A minibinder against N-acylglucosamine-6-phosphate 2-epimerase

A glutamate, its charge set right beside an exposed leucine, marks this site on the N-acylglucosamine-6-phosphate 2-epimerase of Actinomycetes. Around it lie a loop and helical surfaces that mix small nonpolar side chains with further glutamates. The structures and binding changes described here were all computed, and none was observed experimentally.

Target sequence: MTTPSLERLRGGLVVSCQARQGEPLDAPDHIVALARSAVLGGAVGVRIDGSENISAVRRATDVPIIGIKKVADRERPRITPTEADVIEVLDAGADIVAVDASMQYRTDVAALHRIVRRIRAHGTATVMADISTRSEAERAWEAGVDVVGTTLYGHTPQTSATVGPGLELVAELVPLGMRVIVEGRVTEPAEVEAAFTLGAWSVVVGGAITSPIDLTRRFAAVTPRRSGDHEPAEAGRGTSGGPG

Starting binder: MKLSPKYQPTKDGRGSMDEKLSKEEAKEAFVSFLKDYKKYAPKGDKAFNKDSYKDMIRIYIKIEKK

Computed backbone of the complex, before any changes:
């Protein structure tokens, strides 16, 4: 079953408008500017981290907001880990809440069922599960999420060796009847087009659009100066501080 | 019982598939390539690199838009 907000994303581009803590763009006004720019460029929705940013973006735009709350952890951020975090995100004005459904951080499937029920009780909110594998996606789908996102592909122990966006995962999940959003390590328009031809519901692009730091590194890496001998930005590497 | 690959990486790291494939055959070939890419690209295989990846996407999309 689909929701009105999820239908508004179908066939369109979502832009993840995030900045890492402490970066120059890490302020609500700057996140709003990114979101407004994305919408002017044709985005049908945005993905936003944190209640302050979500509220600011909600006031500034009418497109659906996929809301998250990133919580720092040892290996990578957790995505909206608790019921309290879910409620905070929804109360801030998100239309869709995305939650970490990885085996790494969501070991208790009963907790996922409770989160889905809590989101349903909030009204017309949509539940998105961020996953990295088919088995994670199947577990989340069985728990009743509305859509799964490939957000964690390449960012979990089981997928850390992979390169590029989870197009193989999309091709695996769509035939199973799941609604799938491709997110993570999308850096080229052709990858967006391939995702849709494989049956993706929507595609989220983050740092390839909204991170001047990452884009600057990509360009600087091929100059004679070699900007401090940093590794070039490549397919298979996370943008904007990893999954999210 | 014939095993015929539906895509053909070249020794110079380019990708190809028969453009006369049906949409369904092209999807199968592309998915087969993606599975091999997942397996071999991290190992630095010359046939599974950024160029073959881009080539295979372009050809698949071209067939899908017929």
């Amino acid at each position: 079953m689909t929701t009105p907000s999820l239908e508004r994303l179908r066939g369109g581009l979502v832009v993840s408008c995030q900045a890492r803590q402490g970066e120059p763009l890490d302020a609500p006004d700057h996140i709003v500017a990114l979101a407004r720019s994305a919408v002017l460029g044709g985005a049908v929705g945005v993905r936003i981290d944190g209640s302050e940013n979500i509220s600011a973006v909600r006031r500034a735009t009418d497109v659906p907001i996929i809301g998250i709350k990133k919580v720092a952890d040892r290996e990578r951020p957790r995505i909206t880990p608790t019921e309290a975090d879910v409620i905070e995100v929804l109360d801030a004005g998100a239309d869709i809440v995305a939650v970490d459904a990885s085996m790494q951080y969501r070991t208790d499937v009963a907790a996922l069922h409770r989160i889905v029920r809590r989101i349903r009780a909030h009204g017309t909110a949509t539940v998105m599960a961020d996953i990295s594998t088919r088995s994670e996606a199947e577990r989340a789908w069985e728990a009743g999420v509305d859509v799964v996102g490939t957000t964690l592909y390449g960012h979990t122990p089981q997928t850390s060796a992979t390169v590029g966006p989870g197009l193989e995962l999309v091709a695996e999940l769509v035939p199973l009847g799941m609604r799938v959003i491709v997110e993570g390590r999308v850096t080229e328009p052709a990858e967006v087009e391939a995702a849709f031809t494989l049956g993706a519901w929507s595609v989220v692009v983050g740092g390839a659009i909204t991170s001047p730091i990452d884009l600057t590194r990509r360009f600087a890496a091929v100059t004679p100066r070699r900007s401090g001998d940093h590794e070039p930005a490549e397919a298979g590497r996370g943008t904007s501080g990893g999954p999210g | 019982m014939k095993l015929s690959p539906k895509y053909q990486p070249t020794k110079d790291g380019r990708g190809s598939m028969d453009e006369k494939l049906s949409k369904e055959e092209a999807k199968e070939a592309f998915v087969s390539f993606l599975k091999d890419y997942k397996k071999y690209a991290p190992k630095g295989d010359k046939a599974f690199n950024k160029d073959s990846y881009k080539d295979m996407i372009r050809i698949y999309i071209k067939i899908e838009k017929k």

The binder had 66 residues, so every higher number below belongs to the target. Its first helix lay across the target's 161–163 loop, L167 and E168, with F30 reaching L198. Its second ran along the target from A190 to L198. A script chose the substitutions, applying each round's set to the running best.

In round 1 the binder was modified through K54L, and its predicted affinity rose. The lysine, on the second helix, had made no lasting contact, whereas leucine rested against target E188, presumably along the nonpolar stem of that side chain. Binder K50 also gained a salt bridge to E188, though it came near the like charge of R218, while V31 and P42 drew away from A171 and A161. The gain may therefore reflect a resettling of the interface as well as the leucine itself. K54L was carried forward.

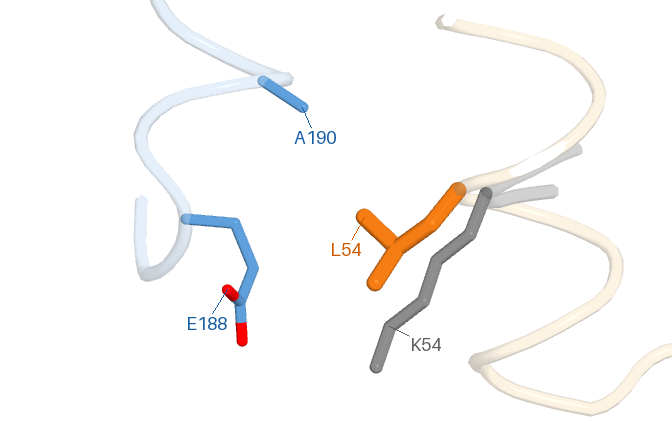
K54L beside target E188 and A190, with the old side chain gray, the new one orange and target residues blue. Throughout, dashed lines are the polar contacts of just the one model drawn; a bond that most other predictions lack is treated as absent in the text.

In round 2, G15P, S16T and K38N together raised predicted binding. Positions 15 and 16 lay on a strand and stayed clear of the target. On the first helix, K38 had touched T162 and formed a salt bridge with E168. Asparagine kept the T162 contact and hydrogen-bonded to Y153, E168 and the backbone of V163, while binder K35 settled against E168. An amide both donates and accepts hydrogen bonds, which suits such mixed partners, but this round could not separate the substitutions. All three entered the running best.

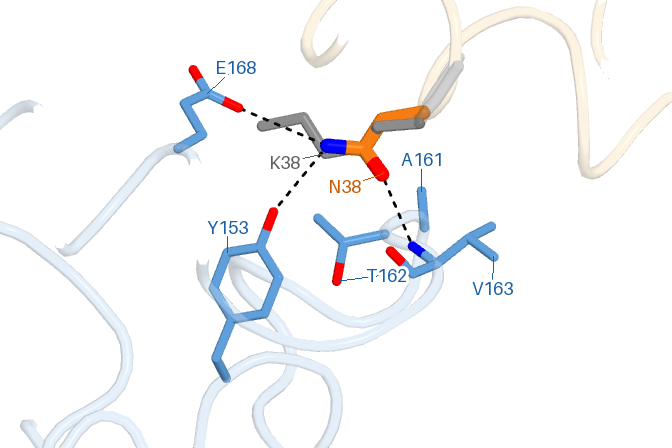
K38N with target Y153, T162, V163 and E168.

A41S, in round 3, was expected to leave the complex about as strong as before. Neither alanine nor serine engaged the target from this spot on the first helix, so the added hydroxyl had no partner there. It was not kept.

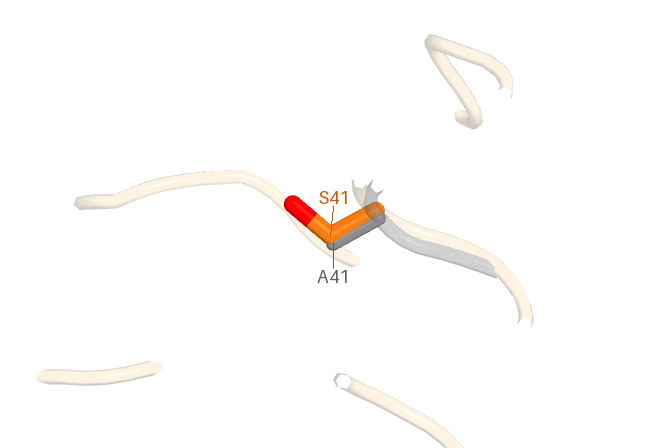
A41S, with no target residue close enough to be drawn.

Round 4 combined N38D, I57E and Y60S, which appeared to compromise predicted binding severely. The variant could not be placed reliably, so only the old contacts offer clues. Aspartate would put a negative charge by E168, glutamate would replace an isoleucine lying on A190 and A194, and serine would remove the ring covering T197 and L198. Any of these could have been costly, and all were discarded.

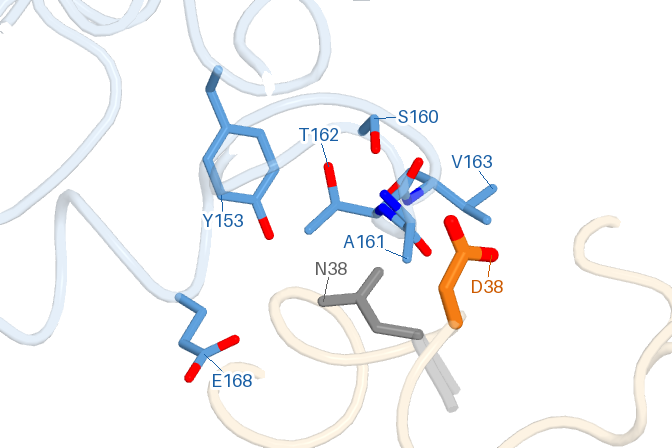
N38D, laid onto the earlier design's pose, near target Y153, T162, V163 and E168.

Predicted affinity for the L54F variant of round 5 stayed about the same. The ring extended the leucine's contact with E188 to A190 and E191, but binder K50 lost its salt bridge to E188 and K27 lost touch with L198. The gains and losses may have cancelled, and leucine stayed.

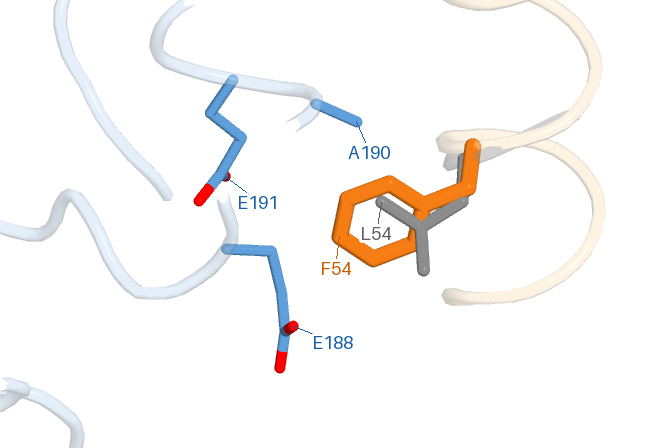
L54F against target E188, A190 and E191.

Round 6 introduced L34V, Y37W and K65F, and predicted affinity fell sharply, with no trustworthy placement of the binder. Previously L34 had lain against L167 and E168, Y37 against V163, and K65 had paired with E193. Valine has less reach, tryptophan needs more room and phenylalanine cannot form a salt bridge, but their effects could not be told apart. The running best was unchanged.

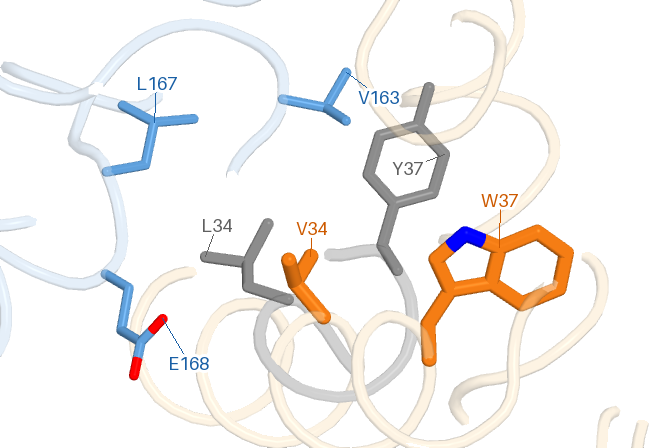
L34V and Y37W, laid onto the earlier design's pose, by target V163, L167 and E168.

In round 7, F30P, V31L and Y60F greatly lowered predicted binding, and the binder's position was again uncertain. F30 and Y60 had both met target L198, while V31 had only grazed E168 and A171. Proline is the natural suspect, since it removes the ring and lacks the backbone NH that a helix needs, but it was not tested alone. None was kept.

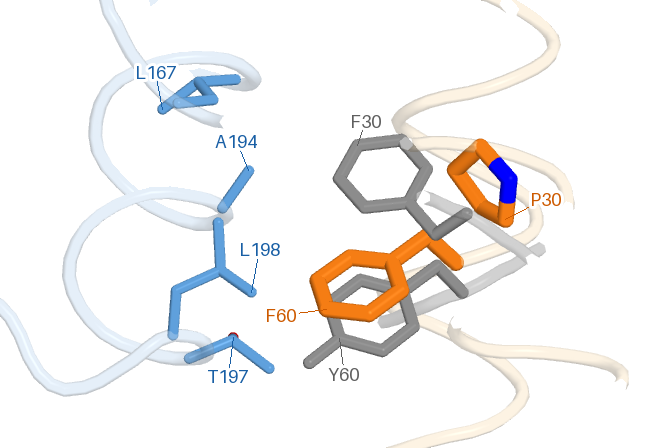
F30P and Y60F near target L167, A194, T197 and L198.

The L34M, K35Q and Y53Q substitutions of round 8 were expected to weaken the complex greatly. Methionine held on to L167 but left E168. Q53 lost the tyrosine's hydrogen bond to E191 and only brushed that residue and P165, while binder K50 switched its salt bridge from E188 to E191. A new hydrogen bond from Q35 to E168 apparently could not compensate, and the set was dropped.

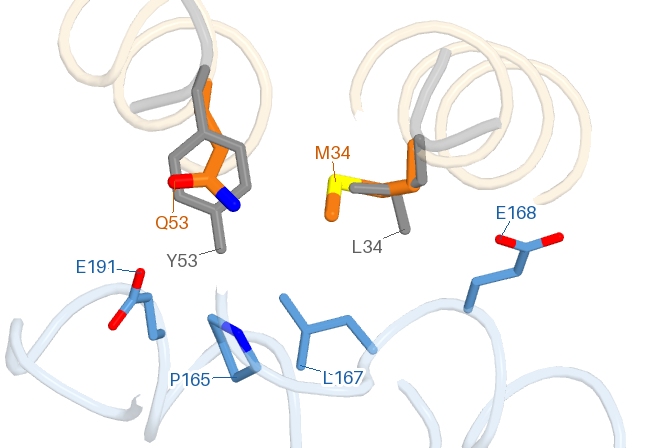
L34M and Y53Q with target P165, L167, E168 and E191.

Round 9 brought S4D, P42K and Y60F, which together appeared neutral for predicted binding. Position 4, in a loop, stayed off the target. K42 kept the proline's contact with V163, touched A161 and hydrogen-bonded to the backbone of S160 and T162, without net benefit. F60 covered T197 and L198 as tyrosine had, suggesting that the hydroxyl was dispensable and that the trouble in round 7 lay elsewhere. The running best stood.

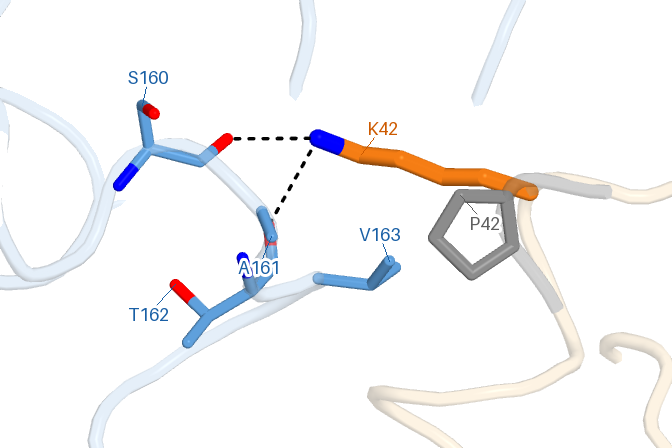
P42K beside target S160, A161, T162 and V163.

Predicted affinity for round 10's variant, with L34I, K35E and N38Y, went far down. Isoleucine lost L167 and scarcely reached E168, and E35 put a like charge next to that same glutamate. Y38 leaned on Y153, T162 and V163 but made none of the asparagine's hydrogen bonds. Each substitution plausibly harmed the fit around E168, and none was retained.

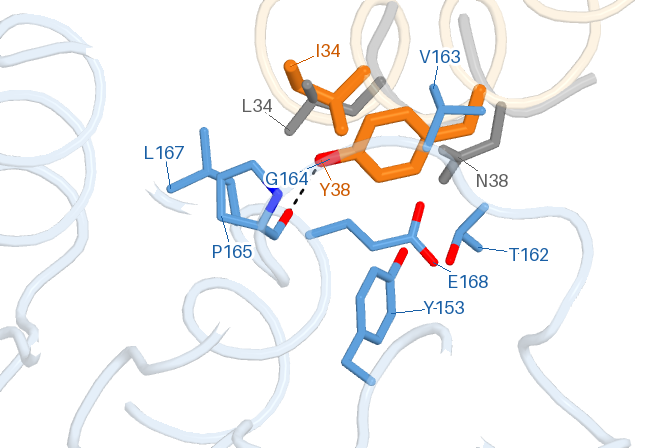
N38Y and L34I among target Y153, T162, V163, L167 and E168.

In round 11 the only substitution was F30V, and predicted affinity fell. Phenylalanine had stretched from the first helix to target L198, and valine made no lasting contact at all. This position seems to need a large nonpolar side chain to span the gap, so F30 stayed.

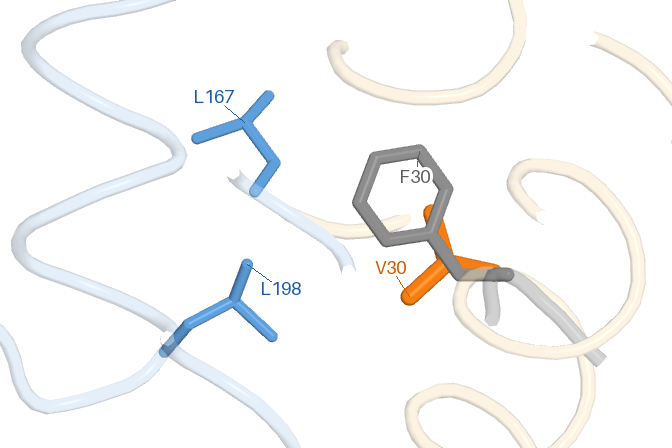
F30V near target L167 and L198.

In round 12, P9L, D45F and E64A raised predicted binding. Position 9, on a strand, and position 45, in a loop, touched the target neither before nor after, and alanine merely weakened the contact E64 had made with T197. The contacts do not explain the gain. Removing negative charge near an acidic surface might have helped, as might a change within the binder's own fold. All three joined the running best.

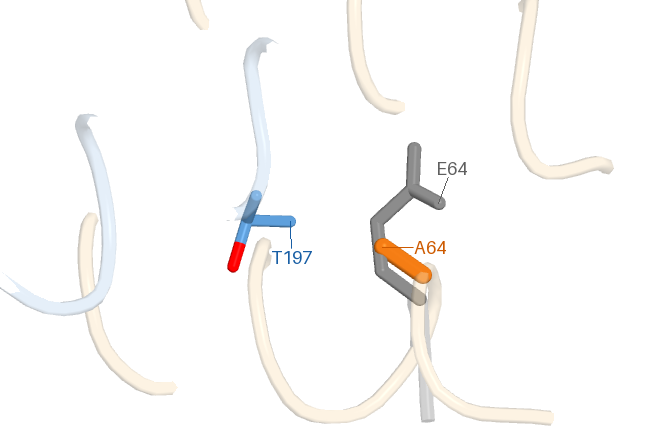
E64A beside target T197.

L34M, A64M and K65V, in round 13, were expected to weaken the complex considerably. Methionine at 34 again met L167 without E168, V65 gave up the salt bridge to E193, and binder I57 slipped off E191. M64 restored a fuller contact with T197, but the set as a whole fared too poorly to keep.

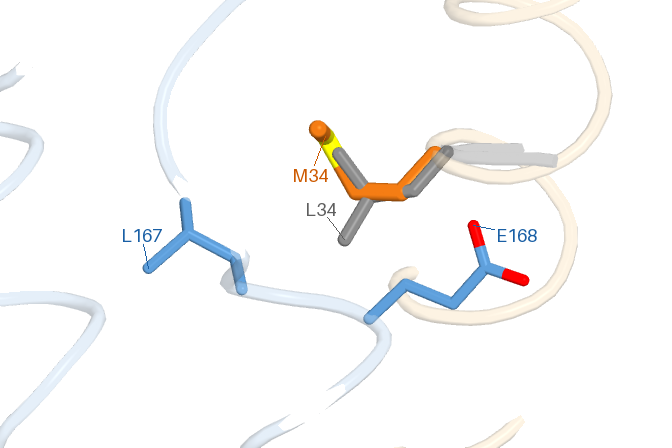
L34M with target L167 and E168.

Round 14 tested N38Q alone, which appeared to compromise predicted binding. Glutamine still touched T162 and bonded to the V163 backbone, but the hydrogen bonds to Y153 and E168 were gone, and binder P42 left V163. Since the two amides differ by just a methylene, the shorter reach of asparagine probably suited these partners better. N38 stayed.

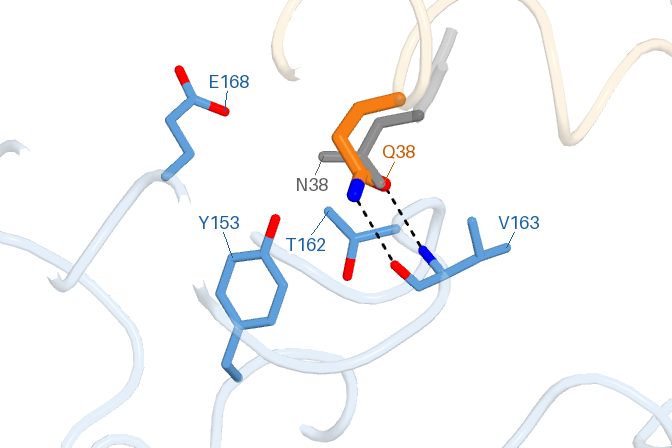
N38Q with target Y153, T162, V163 and E168.

Predicted affinity for the V31N, L34V and K35H variant of round 15 went down steeply, and no dependable complex emerged. V31 and K35 had been only marginally in contact, whereas L34 had sat against both L167 and E168. That points to the shortened side chain at 34, as in round 6, though it does not isolate it. The set was discarded.

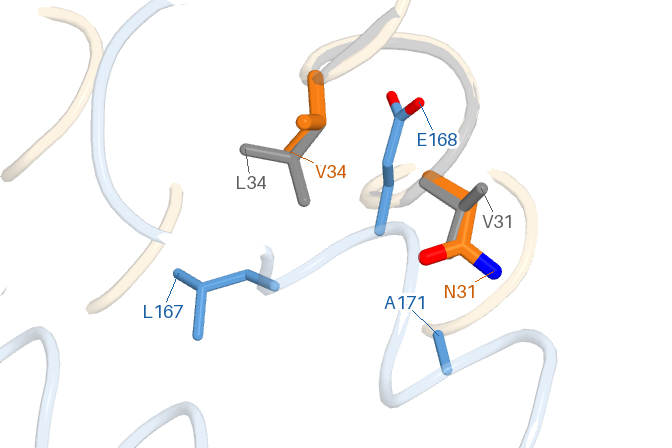
L34V and V31N, laid onto the earlier design's pose, by target L167, E168 and A171.

Round 16 modified the binder through K35Q, Y53F and I57L, and predicted affinity fell far, with the binder's placement left in doubt. K35 had only skimmed E168. Phenylalanine lacks the hydroxyl with which Y53 could bond to E191, and leucine would reshape the surface I57 presented to A190, E191 and A194. Either might account for the loss, and nothing was carried forward.

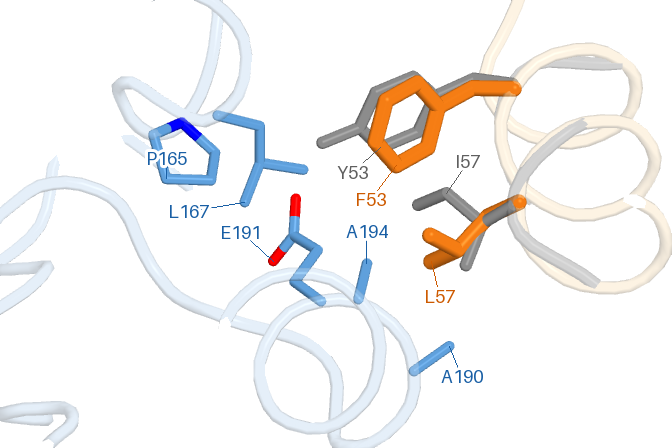
Y53F and I57L, laid onto the earlier design's pose, near target A190, E191 and A194.

The best design overall was that of round 12, carrying P9L, G15P, S16T, K38N, D45F, K54L and E64A. It was predicted to bind far better than the start, with a confidently modelled interface.

Final binder: MKLSPKYQLTKDGRPTMDEKLSKEEAKEAFVSFLKDYNKYAPKGFKAFNKDSYLDMIRIYIKIAKK

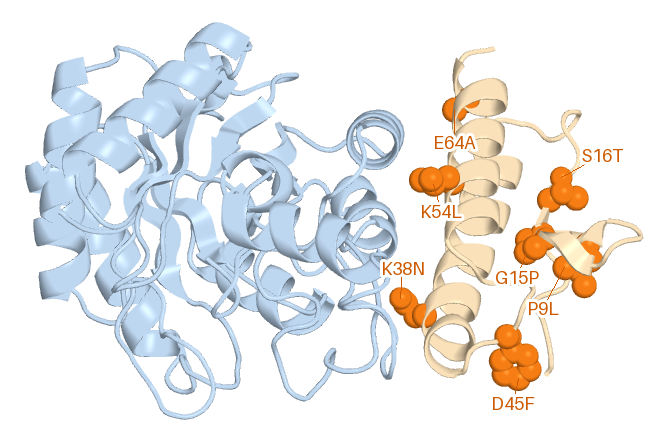
The final complex, with the target pale blue, the binder pale orange and side chains that differ from the start as orange spheres.

On the binder's first helix, the predictions favored a large nonpolar residue at 30 to reach target L198, leucine at 34 against L167 and E168, and asparagine at 38 to link Y153, E168 and the V163 backbone, with Y37 alongside on V163. On the second, they favored leucine or phenylalanine at 54 by E188. The best design also kept tyrosine at 53 for E191, isoleucines at 57 and 61 over A194, an aromatic ring at 60 over T197 and L198, and lysines at 50 and 65 for E188 and E193.

The clearest things to avoid were shrinking residue 30 and lengthening the amide at 38, each of which lowered predicted binding alone. Every variant that replaced L34, Y53, I57 or K65, or put an acid beside E168, also fared far worse, though always with other substitutions present. Extra contacts at 42 or 54 brought no net predicted gain, so the models favored well-matched shape and hydrogen bonding over simply touching more of the target.